The surface we are looking at belongs to a MarR family transcriptional regulator from Pseudomonas. It takes in a lysine-rich loop near the amino terminus, an exposed strand, and a neighboring patch of helices.

The target sequence is: MARVKKHKVDFGGGRVLALPYRLLVHPAFDNLSPKAIAVLIKLGRNYNGRNNGDLSCTTSTMAKGKGMDAKTLASALAELIEAGLIVRTRENQKGGREHGRARCALYAITWAAIDDCPGKDLEVGPGPPTFKFV

Our starting minibinder, 63 residues long, is: SEENEEELARLQREHVERLRKDSSAEAIKSILKDFARQVAEKGIASPEDGDYGFYIYAKILFQ

Predicted starting complex, target first:
Amino acid sequence: MARVKKHKVDFGGGRVLALPYRLLVHPAFDNLSPKAIAVLIKLGRNYNGRNNGDLSCTTSTMAKGKGMDAKTLASALAELIEAGLIVRTRENQKGGREHGRARCALYAITWAAIDDCPGKDLEVGPGPPTFKFV
Amino acid sequence: SEENEEELARLQREHVERLRKDSSAEAIKSILKDFARQVAEKGIASPEDGDYGFYIYAKILFQ
């Protein structure tokens, strides 16, 4: 239920990622490694106010910057989960004969409510924000 | 207040311009920490104020 106030500065338009001040000063965020912060920003870039729980970050996503190998990406995601800043909403699935296709893991940011992401087979239901700022 | 909102906007613009020049993971962390420190030093926001934050335009970071 946290709301970030609309900004007054025009940066050339486009969608914004809002990072609440309470998040920025919280030890969980402050202690993140730089690579965990980069992954968090990539996850948050795709958040549109209605798709929390359907967020992903893969090695393909990270290739646009300096790149990040799969082991480092997994470590960054684990760091974010341990800090309580994201939750995994769906496990990744390797492709197989019975179901035919691989699918990536999905996540939610914890300072926003998890949305009802239909068709995504989320392993958790929609619900209120779970991040504890106190 | 209107003064705090203007100063916040100025700080956001300044730090977003730093991100335009360098959006490496290390730069992102440093810039966000500097922003939060300056907001606290200037008394613009408190940890309980969920309505103030840092806005990052996706266009800037992922062009």

The binder's first helix lies against the target's loop, its second covers the helical patch, and its strand pairs with the target's strand around Leu17 and Leu19. Every structure and change in binding here comes from a model's assessment of the predicted interface, with nothing measured. We compare each variant with the baseline, the best design so far. Mutations are always in the binder, and the residues they contact are the target's.

We begin with Gln12→Asn + Ala25→Pro. Gln12, in the first helix, grazes His7 and Phe11, while Ala25, in the second, rests on Pro34. The pair is predicted to be beneficial and becomes the baseline. Asn12 has no lasting contact, but Pro25 reaches Pro34, Lys35 and Ala38. Its ring may fit this helical surface better, though we cannot separate the two mutations.

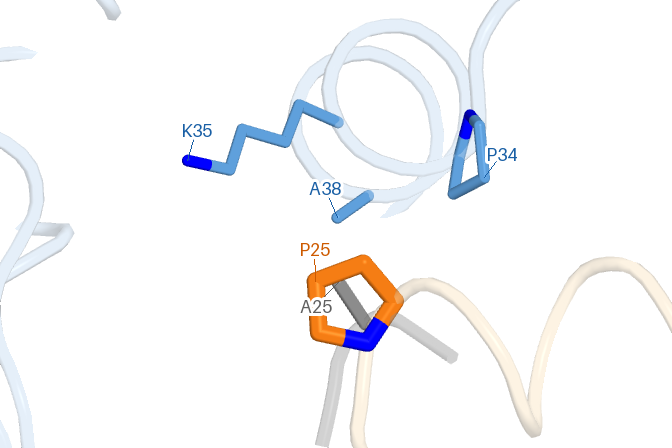
Ala25→Pro beside target Pro34, Lys35 and Ala38, with the old side chain gray, the new one orange and the target's residues blue. Here and below, any dashes link polar atoms that lie close in one sampled model; the text goes by what most predictions agree on, which may be fewer bonds.

Next comes Lys33→Tyr + Tyr57→Arg. Lys33, in the second helix, forms a salt bridge with Asp30, and Tyr57, on the strand, lies against Val9, Phe11 and Val16. Predicted affinity falls. Tyr33 only brushes Asp30, while Arg57 hydrogen-bonds to the backbone of Phe11 and Gly13. Those bonds may not repay the lost charge pair.

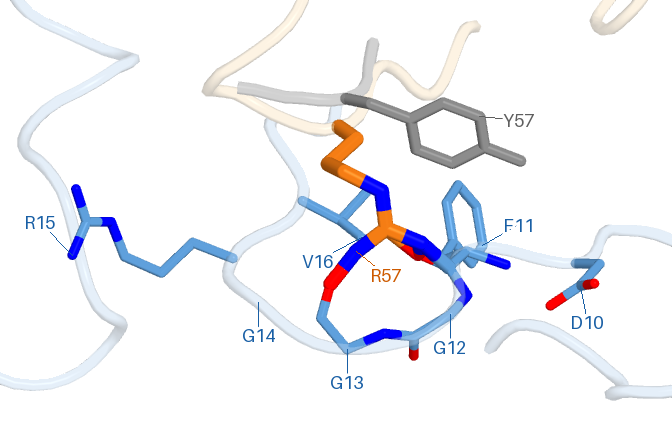
Tyr57→Arg beside the target stretch from Asp10 to Val16.

Ala58→Val alters a residue just past the strand that touches Arg15 and shares a backbone hydrogen bond with it. The mutation is predicted to be neutral, so alanine stays. Valine keeps both interactions and adds Val16, suggesting that the backbone bond matters more than extra bulk.

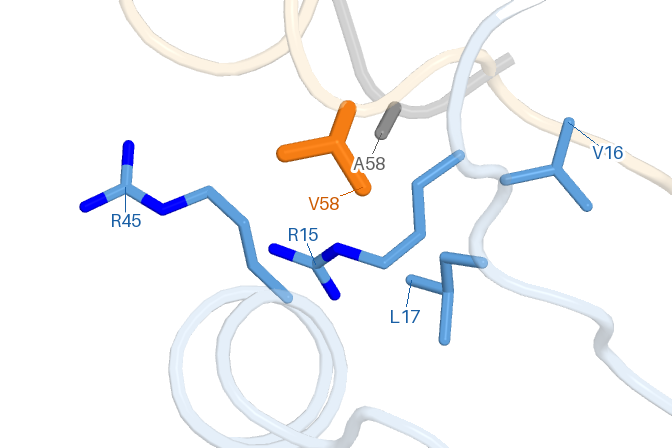
Ala58→Val near target Arg15, Val16 and Leu17.

In Leu32→Val + Phe54→Ser, the second helix's leucine starts out nestled against Leu19, Leu24 and Phe29, and the strand's phenylalanine pairs its backbone with Leu19. By the model, this variant is far less likely to bind. It cannot be placed reliably on the target, perhaps because shrinking both side chains removes too much hydrophobic support.

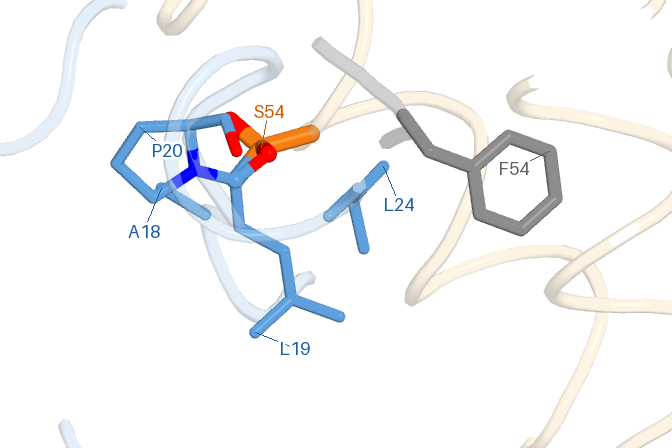
Phe54→Ser with target Ala18, Leu19, Pro20 and Leu24.

Back in the first helix, we have Glu5→Asn + Asn12→Asp. In the baseline, Glu5 only skims Lys5, and Asn12 has no regular partner. The pair is predicted to be deleterious. Asn5 now grazes Lys6 and His7, Asp12 grazes Phe11, and binder Leu61 loses target Arg45. Moving a negative charge away from the target's lysines may contribute.

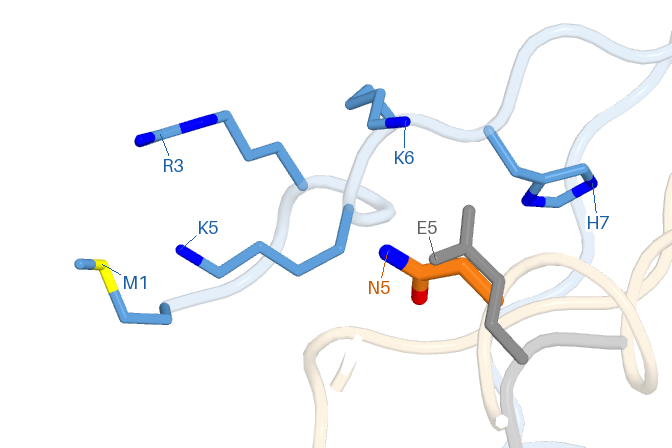
Glu5→Asn near target Lys5, Lys6 and His7.

Lys59→Met changes a loop residue with no persistent target contact. Predicted affinity falls. Methionine finds no partner either, but binder Pro25, Ala58 and Leu61 each lose some packing, while binder Phe62 gains target Ile41. The effect looks indirect, and the local contacts do not explain it.

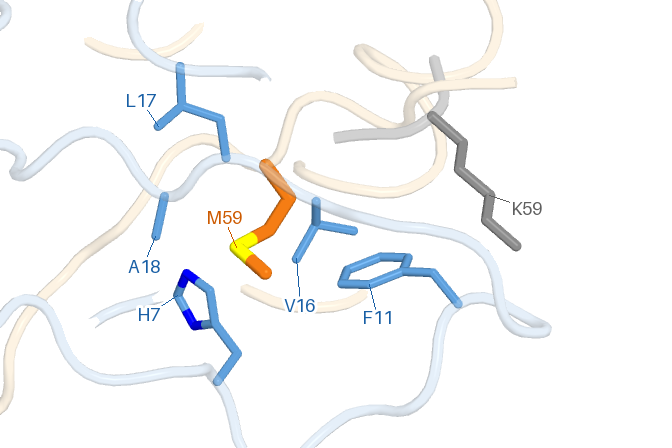
Lys59→Met, with the old binder laid onto the new pose, and target His7, Phe11 and Val16.

Now take Ile56→Gln + Gln63→Tyr. On the strand, Ile56 pairs with the backbone of Leu17 and leans on Ile41; the terminal Gln63 brushes Lys42 and Lys64. The model makes this variant less likely to bind. Neither new residue holds a contact, the binder shifts, and its Tyr52 loses a backbone bond to target Tyr21. A polar side chain at 56 may unsettle the strand pairing.

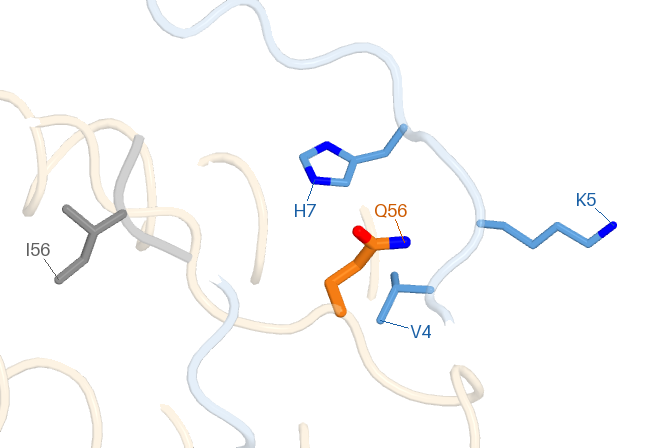
Ile56→Gln, with the old binder laid onto the new pose, and target Val4, Lys5 and His7.

Glu26→Phe + Ile28→Glu changes the second helix, where Glu26 meets Pro34 and Ile28 lightly touches Ile37 and Ile41. Predicted affinity falls sharply, and no dependable arrangement emerges. Placing a charge beside those isoleucines is plausibly costly, although the new phenylalanine could share the blame.

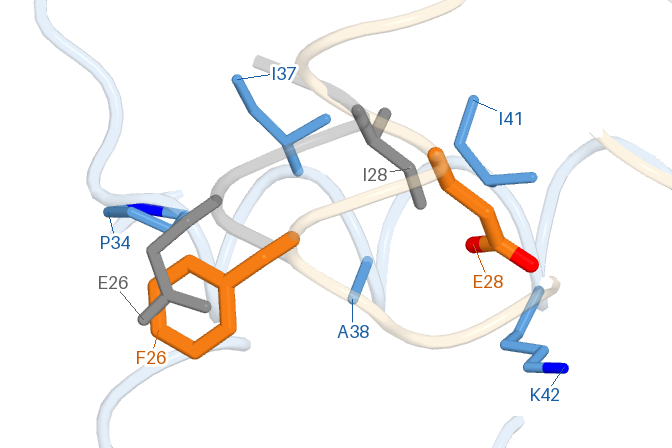
Glu26→Phe + Ile28→Glu with target Pro34, Ile37 and Ile41.

With Ala58→Arg we return to the alanine that bonds to Arg15. Predicted affinity is essentially unchanged, and the baseline stands. Arginine keeps that backbone bond, touches Val16 and hydrogen-bonds to the backbone of Arg45. As with valine, added side-chain contacts seem to bring little.

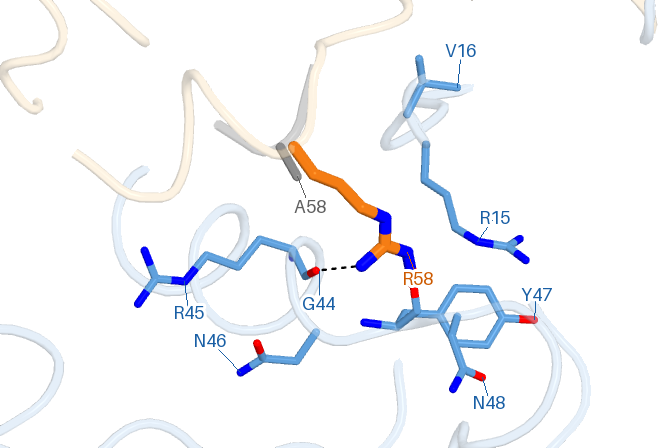
Ala58→Arg among target Arg15, Val16 and Arg45.

Tyr57→Pro replaces the aromatic ring lying against Val9, Phe11 and Val16. Predicted affinity rises, and we carry proline forward. It touches only Phe11, but binder Asn12 and Arg13 now reach target Val9, and binder Ile56 settles against target Leu17. Unlike tyrosine or arginine, compact proline may steady the backbone while letting its neighbors approach.

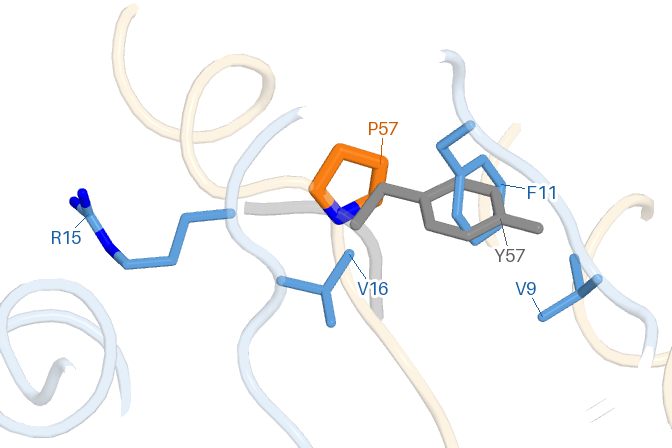
Tyr57→Pro beside target Val9, Phe11 and Val16.

Pro47→Leu sits in the loop before the strand, where proline grazes Tyr21, Arg22 and Val25. It is predicted to be neutral and is not kept. Leucine merely brushes Arg22, so this position probably contributes little either way.

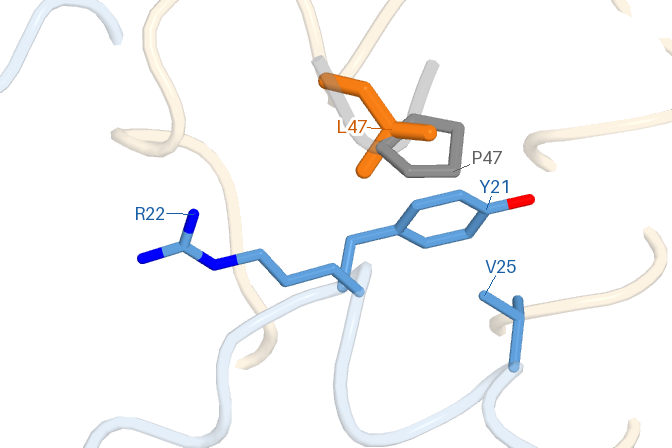
Pro47→Leu near target Tyr21, Arg22 and Val25.

Consider Ala9→Val + Phe54→Tyr. Ala9, in the first helix, skims Lys8 and Val9, and Phe54 has its backbone bond to Leu19. The pair is predicted to be strongly deleterious. That bond survives, and the new valine meets target Val9 as binder Arg13 loses it. These small changes hardly explain the outcome, though tyrosine's hydroxyl may suit its nonpolar surroundings poorly.

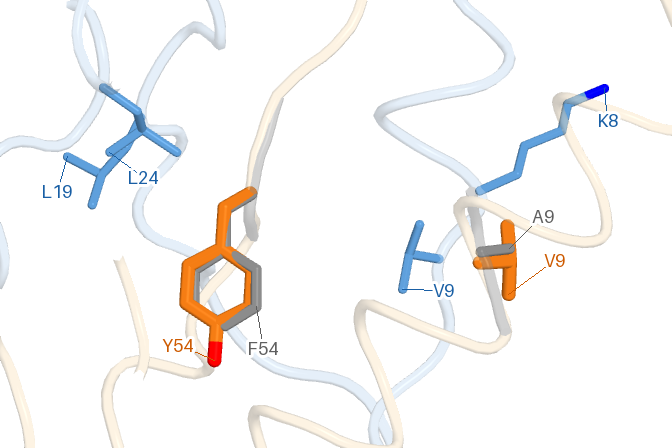
Ala9→Val + Phe54→Tyr with target Lys8, Val9, Leu19 and Leu24.

Glu2→Asp + Gly50→Glu changes a first-helix residue and a loop residue, neither with a stable target contact. This variant is more likely to bind, by the model, and becomes the baseline. Asp2 grazes Lys8, Glu50 lies against Arg22 in a salt bridge, and binder Leu61 gains a backbone hydrogen bond to target Arg45. The charge pair is a tempting explanation, but it is not tested alone.

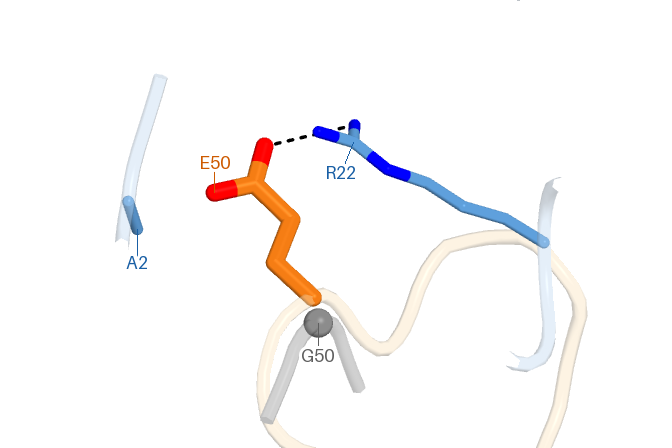
Gly50→Glu with target Ala2 and Arg22.

Leu8→Met + Glu48→Asp likewise involves the first helix and the loop, at positions without regular partners. Predicted affinity rises, and both mutations are kept. Met8 still has no partner, Asp48 just reaches Arg22, and binder Tyr55 gains target Val9 while binder Pro47 loses target Val25. The contacts offer no clear reason for the gain.

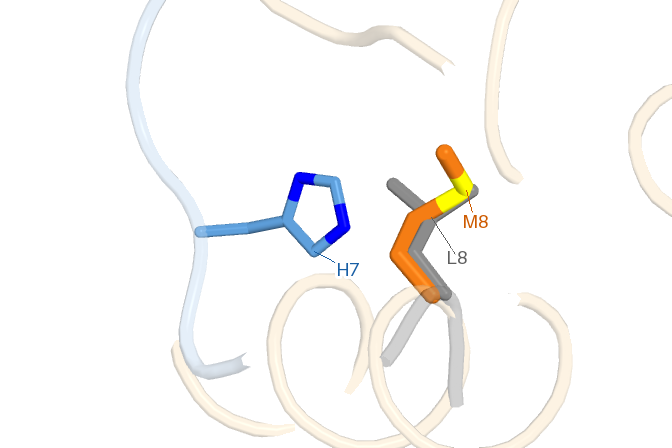
Leu8→Met with target His7.

Phe54→Trp is a single mutation at the strand residue paired with Leu19. Predicted affinity falls steeply. The backbone bond remains, but binder Leu32 loses its contact with target Leu19. The larger ring probably disturbs the neighboring hydrophobic packing; together with the serine and tyrosine variants, this suggests a site closely fitted to phenylalanine.

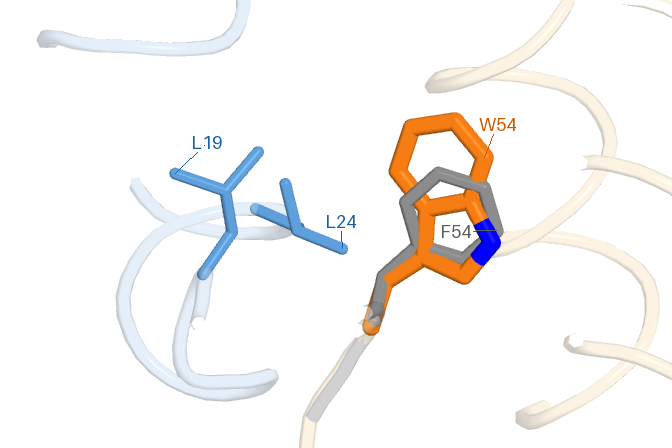
Phe54→Trp beside target Leu19 and Leu24.

In Leu32→Trp + Asp49→Glu, we replace the leucine against Leu19, Leu24 and Phe29, and a loop aspartate that brushes Tyr21 and Arg22. The model finds binding much less likely. Trp32 keeps the leucine's partners and adds Ile37, Glu49 grazes Arg22, and binder Lys29 loses target Pro34. Tryptophan may crowd the helix, so touching more need not mean fitting better.

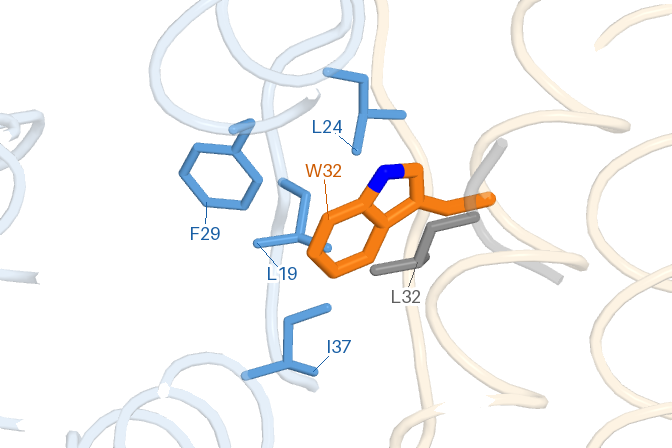
Leu32→Trp among target Leu19, Leu24, Phe29 and Ile37.

Asp2→Ala + Glu50→Arg replaces the aspartate grazing Lys8 and the glutamate bridging to Arg22. The pair is predicted to be neutral, leaving the baseline in place. Ala2 has no lasting contact, while Arg50 still lies against Arg22 despite their like charges. Packing by a long side chain may therefore matter more here than the salt bridge.

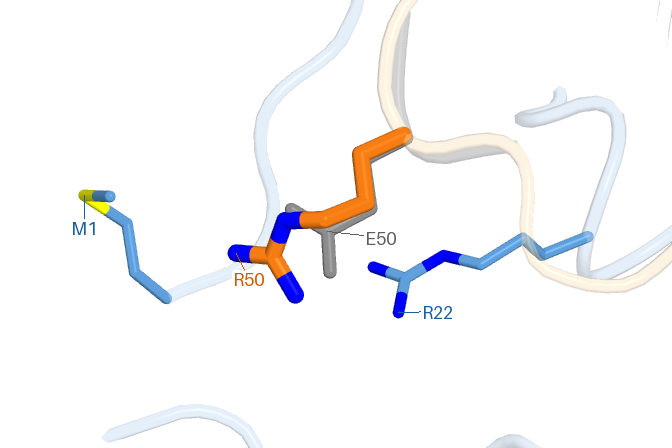
Glu50→Arg with target Met1 and Arg22.

Phe54→Trp + Tyr55→Arg changes adjacent strand residues, the first paired with Leu19 and the second spread across Lys6, His7, Val9 and Ala18. The combination is predicted to be severely deleterious. Trp54 keeps the backbone bond, Arg55 meets Val4, Lys6 and Val16, and binder Leu32 loses target Leu19 and Leu24. Tryptophan alone gives a large predicted loss, so we cannot judge arginine's share.

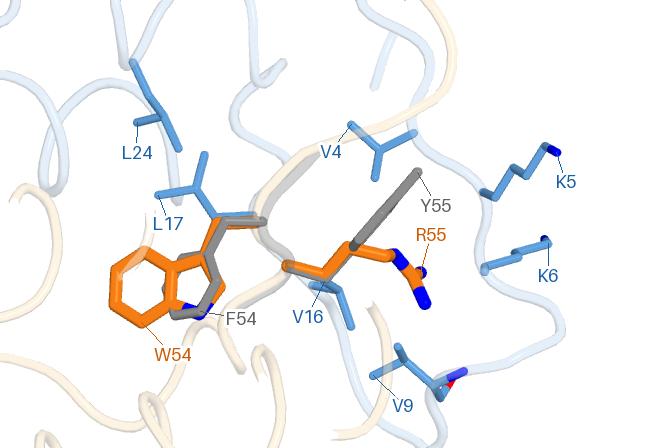
Phe54→Trp + Tyr55→Arg with target Val4, Lys6, Val16 and Leu24.

The best design overall carries Glu2→Asp + Leu8→Met + Gln12→Asn + Ala25→Pro + Glu48→Asp + Gly50→Glu + Tyr57→Pro. Its interface is confidently modelled, and it is predicted to be far more likely to bind than the start.

Its sequence is: SDENEEEMARLNREHVERLRKDSSPEAIKSILKDFARQVAEKGIASPDDEDYGFYIPAKILFQ

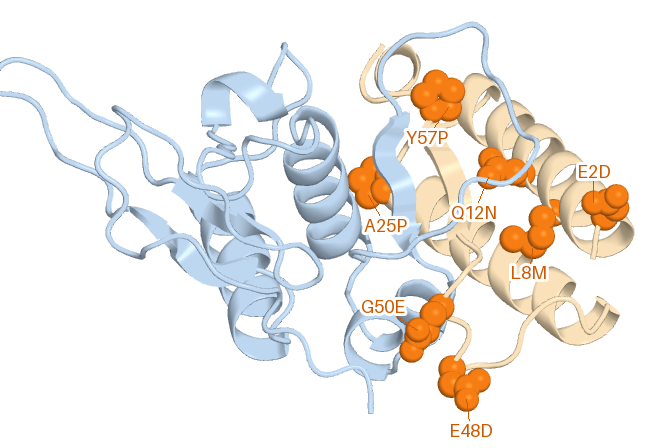
The whole final complex, with the target pale blue, the binder pale orange and the side chains that differ from the start as orange spheres.

So what does this target want? The predictions favor a binder whose backbone at 52, 54, 56 and 58 pairs with target Tyr21, Leu19, Leu17 and Arg15. Beside that pairing, they favor closely fitted hydrophobic side chains: most clearly phenylalanine at binder position 54 and, judging from paired mutations, leucine at 32 and isoleucines at 28 and 56. Proline suits position 57, against target Phe11. Less certainly, they favor proline at 25, a lysine at 33 facing target Asp30, and a long side chain at 50 against target Arg22.

Binder positions 47 and 58 tolerate the replacements tried, whereas Lys59 is better kept than changed to methionine. Above all, the predictions argue against shrinking or enlarging the binder's side chains at 32 and 54, or putting polar groups into its hydrophobic face.